Biochemist: This site asks a binder to cover exposed aliphatic side chains while accommodating the acidic and polar groups beside them. The target is a HypC/HybG/HupF family hydrogenase formation chaperone from Actinomadura.

Its sequence is: MCLEQVGRVVTTGDGRAVVARGKARAVVSLVILTLEGVPVVSGDWLVMHSGIAVRKISAEEAAGMAAVRDGAGGRRP

The starting design, an 83-residue minibinder, is: SSEVAREFRKFIREIFRISDKEVIKEVKRMAKVMREEGIDEEKLKRIYKKLRKRGRGKPRKEVDRVLDNTPDEDIVRMIKALA

Modelled complex:
Amino acid sequence: MCLEQVGRVVTTGDGRAVVARGKARAVVSLVILTLEGVPVVSGDWLVMHSGIAVRKISAEEAAGMAAVRDGAGGRRP
Amino acid sequence: SSEVAREFRKFIREIFRISDKEVIKEVKRMAKVMREEGIDEEKLKRIYKKLRKRGRGKPRKEVDRVLDNTPDEDIVRMIKALA
């Protein structure tokens, strides 16, 4: 499993998104999703790799990914 | 590197303009540029096929805008993320 992270879009602009991951915020590039014709708006859930959004996922998928990480690690450090 | 990023931007613009047959030539050229990044012809073909399928109605202005607004470091990261 590579280091793919999930975040929820707070705002977008200039080909980038500010995403929330817990209490932290990060800026990610939307270059891939834009080239693929995938629109992104506030509230969307993104899978990110190395500061670039690679997929847009549903809230259900985002919740499922969080549950898998918790279950796989049991007590995550 | 900035050279890798510039060449990849050109590659993306070309795949929305040229025929599938001509893309094979561009993939070979790009593989030489990407050698230092560890990205070979097979990975570039996968990137091309993915983007080409979706580029059939895509406005060129949108492609140019996003590429122009994406800094070199993010272009390099994009290549590795797609590969």

How do they meet?

Structural biologist: The structures are computed, and every effect on binding is a judgment drawn from a predicted interface, not a measurement. Binder Ile12, Leu51, Val63, Val66, Thr70, Met78 and Leu82 gather around a helical patch of target Val31, Ile32, Thr34 and Leu35. Binder Leu51 and Arg54 lie against target Glu36.

Biochemist: If the binder takes Pro71 to Lys and Asp74 to Gly, what would you anticipate?

Structural biologist: A large predicted decline. Originally, loop residue Pro71 grazes target Arg16, and Asp74 in helix 5 grazes target Ser29 and Ile52. The variant cannot be placed reliably. Losing a proline and gaining a glycine may loosen the backbone, though their effects cannot be separated.

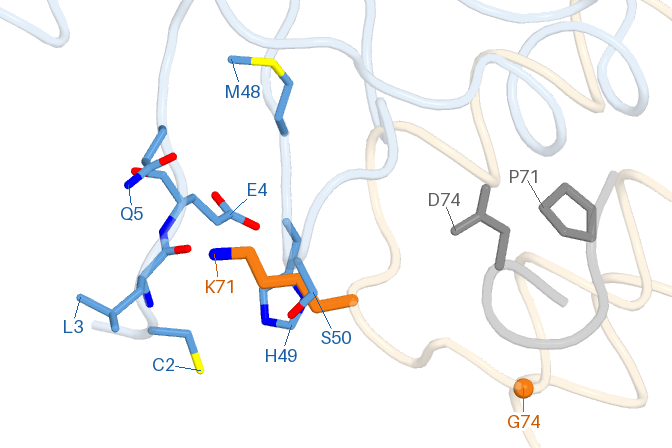
Asp74 to Gly and Pro71 to Lys on the earlier pose, with old side chains gray, new ones orange, and target residues, including Met48, His49 and Ser50, blue. Only one of the repeated predictions is pictured each time, with dashes for its possible hydrogen bonds; the text goes by what most predictions agree on, which may be fewer bonds.

Biochemist: After Arg54 to Trp and Pro71 to Glu, is the binder expected to attach better?

Structural biologist: No, it is expected to attach less well. Arg54 in helix 3 rests against target Glu36, and Pro71 skims target Arg16. Tryptophan removes a positive charge beside an acid, a possible cost, but the new contacts are too uncertain to describe.

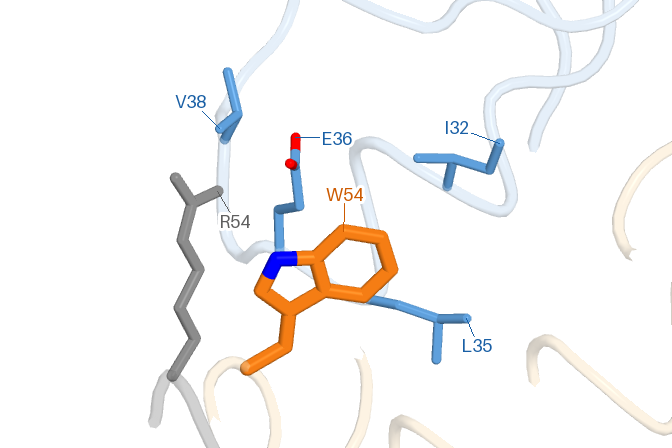
Arg54 to Trp, with target Ile32, Leu35, Glu36 and Val38.

Biochemist: Does predicted binding get worse or better with Leu51 to Ile and Val66 to Glu?

Structural biologist: Far worse, the prediction says. Leu51 in helix 3 meets target Leu35 and Glu36, while Val66 in helix 4 covers target Val31 and Thr34. No dependable arrangement emerges afterward. Burying a carboxylate at position 66 would plausibly be costly, although position 51 may contribute.

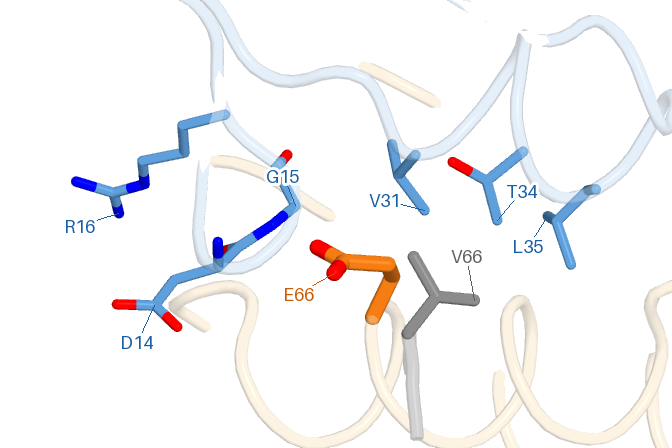
Val66 to Glu on the earlier pose, near target Val31, Thr34 and Leu35.

Biochemist: What would you anticipate from Arg77 to Asn and Ala81 to Ile?

Structural biologist: A large predicted improvement, making this the running best. Both sit in helix 5. Arg77 only brushes target Ser50 and Ile52, whereas Asn77 settles against Ser50. Ala81 scarcely reaches target Ile32 and Val54, whereas Ile81 packs against both, plus target His49 and Ile52. The larger branched side chain seems to fill a mostly hydrophobic space, but the credit belongs to the pair.

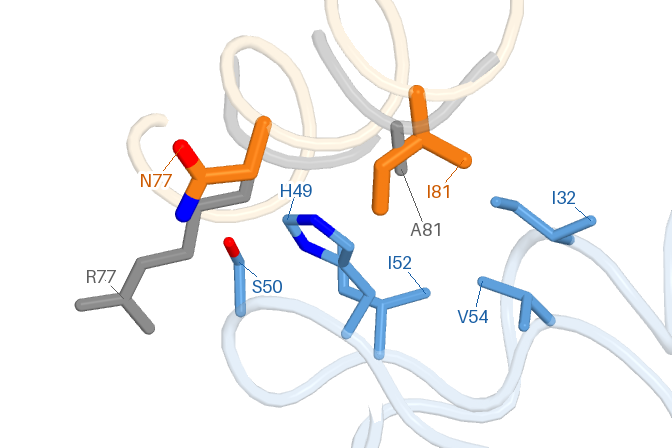
Ala81 to Ile and Arg77 to Asn, with target Ile32, His49, Ser50, Ile52 and Val54.

Biochemist: With Ile12 to Lys, Gly55 to Gln, Val66 to Leu and Asp74 to Tyr, is modelled attachment better?

Structural biologist: No, it is modelled as far weaker. In the running best, Ile12 in helix 1 contacts target Leu35, and Val66 contacts target Val31 and Thr34. Asp74 makes only glancing contacts, and Gly55 no steady ones. The variant has no trustworthy placement. Charge beside target Leu35 or crowding at position 66 could be responsible.

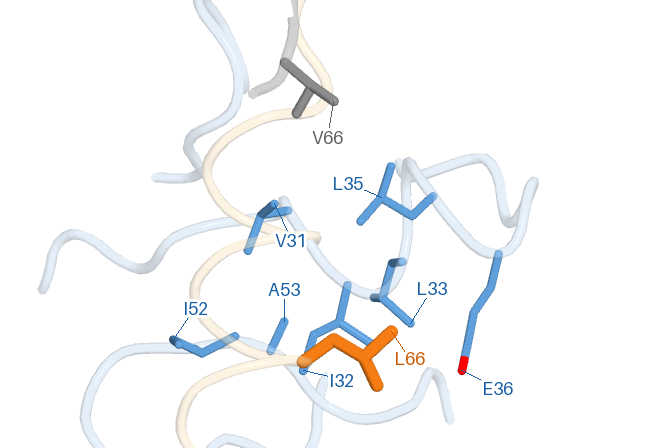
Val66 to Leu on the earlier pose, near target Val31, Ile32 and Leu35.

Biochemist: Is the prediction worse or better for Lys58 to Val with Val66 to Ala?

Structural biologist: Worse binding is predicted. Loop residue Lys58 has no steady partner, while Val58 reaches target Thr34, and Ala66 still meets target Val31 and Thr34. Binder Arg65 and Asn69 engage target Asp14, and Leu67 replaces Thr70 against target Val31. However, binder Glu62 loses target Thr34, and Met78 loses target Leu35. The smaller alanine may let the interface shift unfavorably.

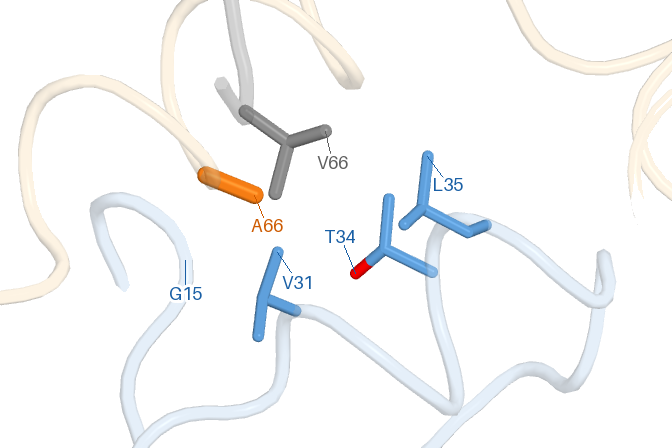
Val66 to Ala, with target Gly15, Val31, Thr34 and Leu35.

Biochemist: What would you expect of Gly55 to Val and Leu67 to Tyr?

Structural biologist: A steep decline in computed binding. Beforehand, Gly55 in helix 3 has no lasting contact, and Leu67 in helix 4 just grazes target Val31. Both substitutions add bulk, but the variant's position is unresolved, so contacts do not explain the loss.

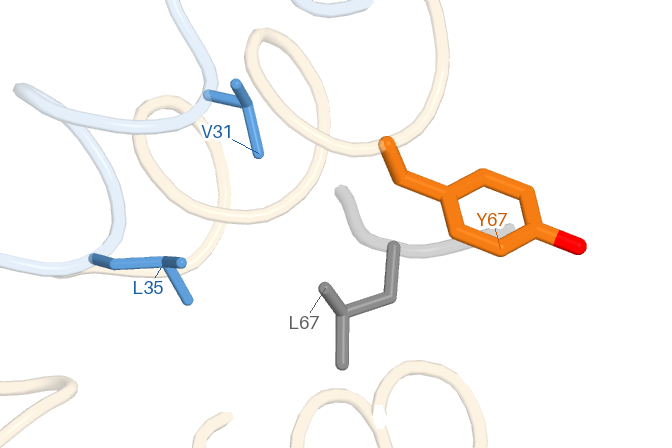
Leu67 to Tyr on the earlier pose, near target Val31 and Leu35.

Biochemist: Do Glu3 to Lys, Ile15 to Val, Ile18 to Leu and the binder's own Glu36 to Lys improve predicted attachment?

Structural biologist: No, it is predicted to be about as before, so the running best stands. These positions, in helices 1 and 2 and a loop, make no steady target contact before or after, which fits their tolerance of change.

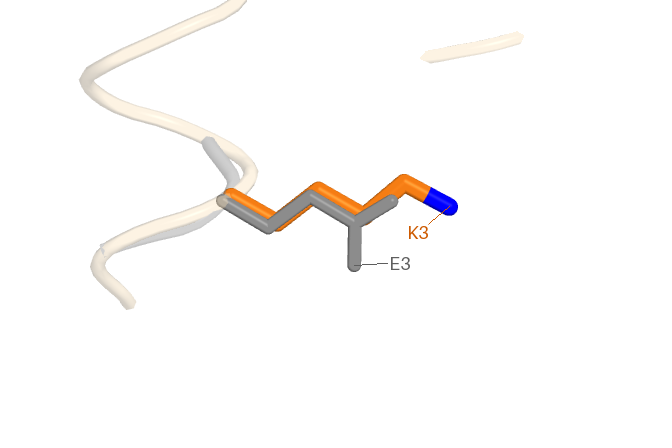
Glu3 to Lys, with no target residue close enough to draw.

Biochemist: Does modelled binding get worse or better with Glu62 to Leu and Met78 to Tyr?

Structural biologist: Far worse, as modelled. Glu62 in helix 4 lies against target Thr34, and Met78 in helix 5 nestles among target Val31, Ile32 and Leu35. The variant finds no convincing fit. A rigid ring with a hydroxyl may not suit the space that flexible methionine occupies, though this trial does not isolate it.

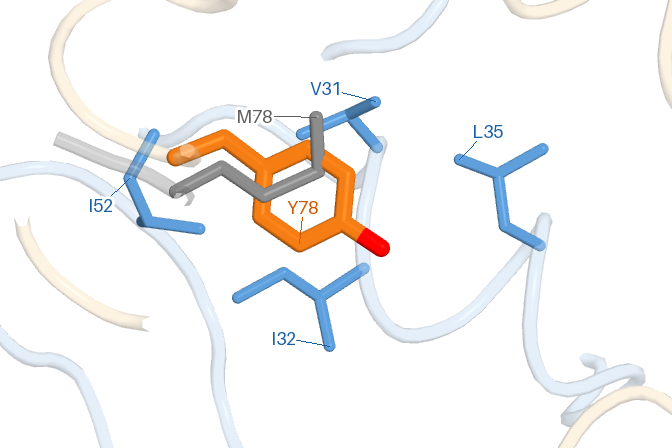
Met78 to Tyr, with target Val31, Ile32, Leu35 and Ile52.

Biochemist: What outcome would you anticipate for Arg54 to Asn, Val66 to Ser, Asn69 to Tyr and Asn77 to Leu?

Structural biologist: A large predicted decline. In the running best, Arg54 has no steady contact and Asn69 skims target Asp14 and Arg16, while Val66 covers target Val31 and Thr34, and Asn77 meets target Ser50. The new contacts are uncertain. Serine would give up nonpolar packing and leucine a polar match, and either could matter.

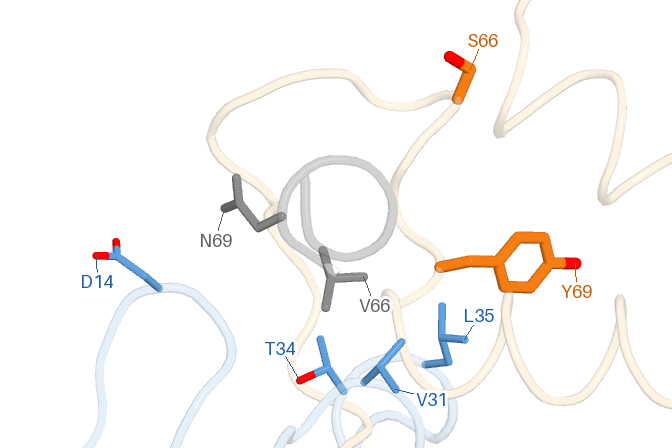
Val66 to Ser and Asn69 to Tyr on the earlier pose, near target Asp14, Val31, Thr34 and Leu35.

Biochemist: After Phe16 to Leu, Arg54 to Lys, Gly55 to Asp and Glu62 to Asp, is better attachment expected?

Structural biologist: No, expected binding is about the same, and none is kept. Phe16 in helix 1 touches target Leu35, a contact Leu16 loses, and the shorter Asp62 only just reaches target Thr34. Positions 54 and 55 remain without steady partners. The two diminished contacts appear dispensable in this combination.

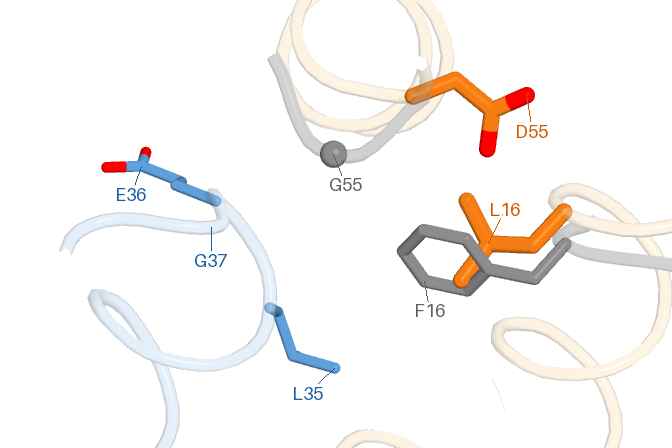
Phe16 to Leu and Gly55 to Asp, with target Leu35, Glu36 and Gly37.

Biochemist: Is the forecast worse or better for Lys58 to Ile with Val66 to Ala?

Structural biologist: Far worse binding is predicted. Unlike lysine, Ile58 contacts target Thr34 and Gly37, while Ala66 keeps valine's partners. Again the binder gains contacts with target Asp14 and trades Thr70 for Leu67 at target Val31, and Glu62 leaves target Thr34. The repeated shift points to the shared alanine, and the deeper loss suggests that position 58 takes isoleucine less well than valine.

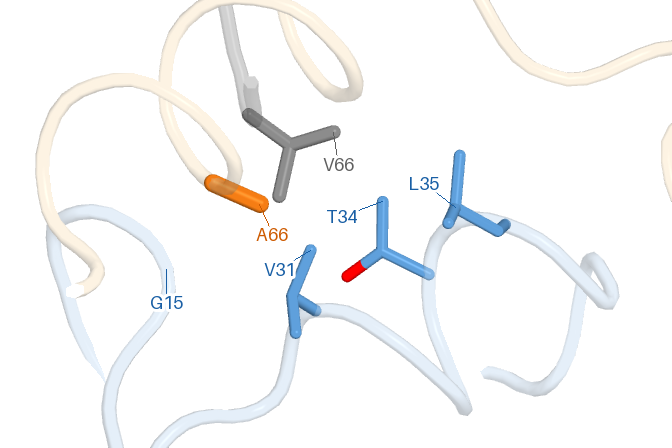
Val66 to Ala, beside target Gly15, Val31, Thr34 and Leu35.

Biochemist: What would you expect from Lys58 to Glu and Leu82 to Asn?

Structural biologist: A large drop in computed binding. Position 58 has no steady contact either way. Leu82 in helix 5 presses on target Ile32, whereas Asn82 merely brushes it and target Glu36. Binder Arg54 gains target Gly37, but Ile12 and Phe16 both lose target Leu35. A polar amide is probably poor cover for this hydrophobic patch.

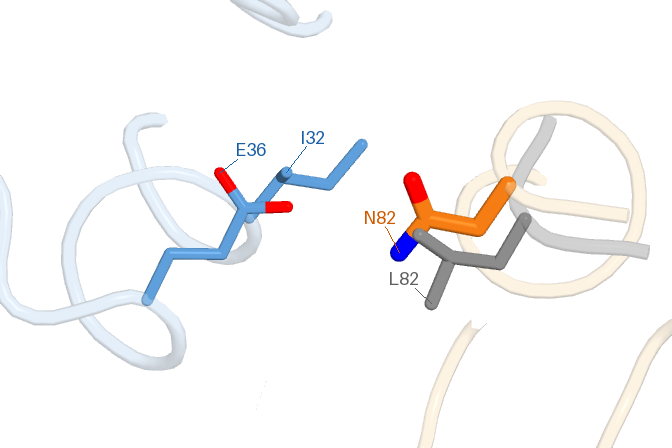
Leu82 to Asn, with target Ile32 and Glu36.

Biochemist: Is the binder predicted to attach better after Leu51 to Val and Gly55 to Asn?

Structural biologist: No, less well, by the prediction. Neither position has a steady contact in the running best. Val51 now grazes target Leu35, Asn55 hydrogen bonds to that residue's backbone, and binder Lys50 forms a salt bridge with target Glu36. Yet Ile12 and Phe16 come away from target Leu35, so the polar gains may not repay the lost packing.

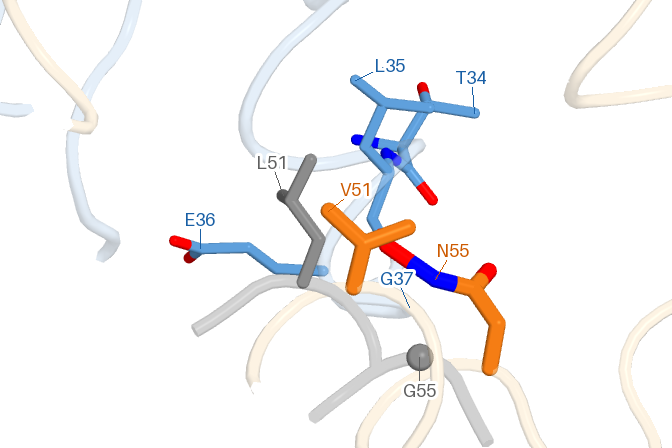
Gly55 to Asn and Leu51 to Val, with target Thr34, Leu35, Glu36 and Gly37.

Biochemist: Does computed binding get worse or better with Ile12 to Val, Ile18 to Gly, Lys58 to Val and Asn69 to Gln?

Structural biologist: Better, as computed, and all four join the running best. Val12 retains target Leu35, position 18 stays out of contact, and Val58 lightly touches target Thr34 through Gly37. In helix 4, where Asn69 only skims the surface, Gln69 lies against target Asp14 and hydrogen bonds to the backbone of target Gly15. Its extra methylene plausibly supplies the reach, though no substitution earns sole credit.

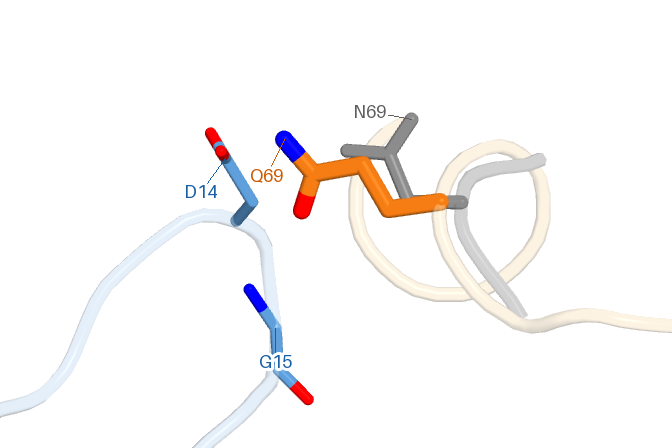
Asn69 to Gln, with target Asp14 and Gly15.

Biochemist: What would you anticipate with Val12 to Ala and Arg54 to Leu?

Structural biologist: A predicted decline. Ala12 loses valine's contact with target Leu35. In the current running best, Arg54 both rests against target Glu36 and forms a salt bridge with it. Leu54 keeps the packing but cannot pair with the charge. Either loss could account for the result.

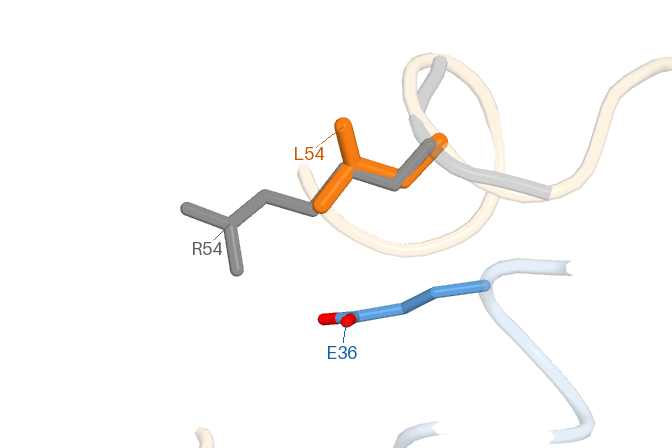
Arg54 to Leu, with target Glu36.

Biochemist: Does modelled attachment improve after Val58 to Ile and Asp74 to Ser?

Structural biologist: No, it is modelled as much weaker. Ile58 sits more firmly than valine against target Leu35 and Gly37. But Asp74 by now packs against target Ser29, whereas Ser74 only grazes target Ile52, and binder Gln69 loses its hydrogen bond to target Gly15. Closer contact at one edge may come at the expense of another.

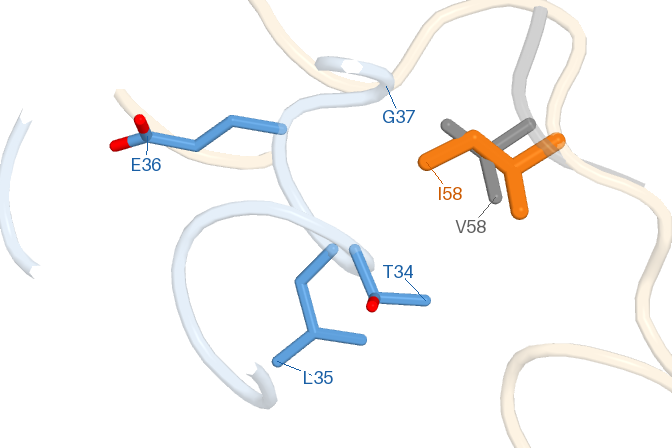
Val58 to Ile, with target Thr34, Leu35, Glu36 and Gly37.

Biochemist: Is predicted binding worse or better with Glu14 to Lys and Lys50 to Arg?

Structural biologist: Better, the prediction says, and this becomes the running best. Binder position 14, in helix 1, has no steady contact before or after. Nor does Lys50 in helix 3, but Arg50 forms a salt bridge with target Glu36. Its long reach and broad guanidinium may suit that carboxylate, although the charge reversal at position 14 could also help.

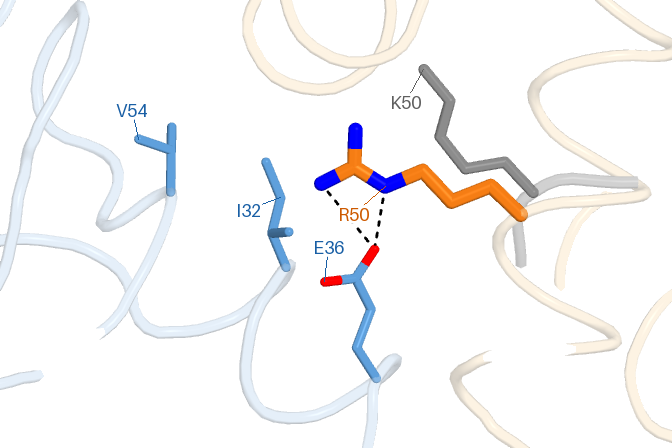
Lys50 to Arg, with target Ile32, Glu36 and Val54.

Biochemist: What would you expect of Asp40 to Ser and Leu44 to Phe?

Structural biologist: A decline in predicted binding, so neither is kept. Loop position 40 and helix 3 position 44 lack steady target contacts in both designs, and binder Leu51 gains one with target Leu35. The contacts do not explain this result.

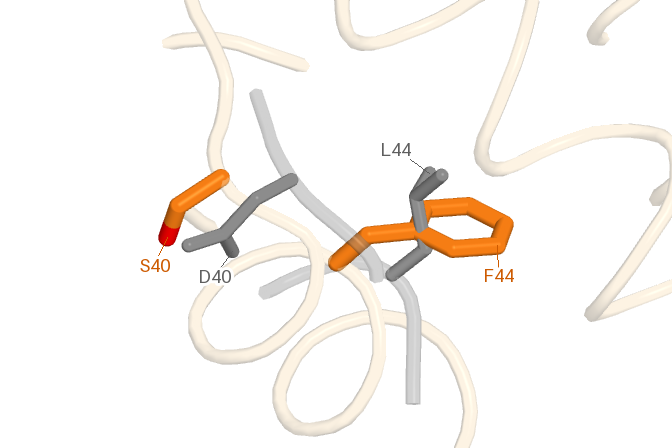
Asp40 to Ser and Leu44 to Phe, with no target residue close enough to draw.

Biochemist: Which design is best overall?

Structural biologist: The one carrying Ile12 to Val, Glu14 to Lys, Ile18 to Gly, Lys50 to Arg, Lys58 to Val, Asn69 to Gln, Arg77 to Asn and Ala81 to Ile. It is predicted to bind far better than the start, with a confidently modelled interface.

Its sequence is: SSEVAREFRKFVRKIFRGSDKEVIKEVKRMAKVMREEGIDEEKLKRIYKRLRKRGRGVPRKEVDRVLDQTPDEDIVNMIKILA

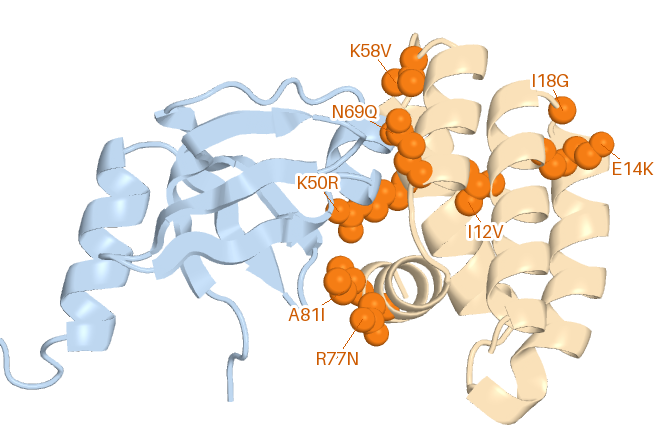
The whole final complex, with the target pale blue, the binder pale orange, and side chains that differ from the start as orange spheres.

Biochemist: What does this target want from a binder?

Structural biologist: The predictions favor a closely fitted nonpolar center. Binder Val66 and Met78 cover target Val31 and Leu35, with Val12, Phe16 and Val63 also around that leucine. Leu82 meets target Ile32, and Ile81 extends the packing to target His49, Ile52 and Val54.

At the rim, they favor polar side chains of suitable reach: Arg50 and Arg54 for target Glu36, Gln69 for target Asp14 and Gly15, and Asn77 for target Ser50.

Because substitutions come in groups, the warnings are inferences. Still, every variant replacing Val66, whether with something smaller, larger, polar or charged, is predicted to bind worse. The predictions also disfavor designs with lysine or alanine at binder position 12, isoleucine at 58, tyrosine at 78, asparagine at 82, or a replacement for Asp74, and those that gain rim contacts while giving up packing on target Leu35.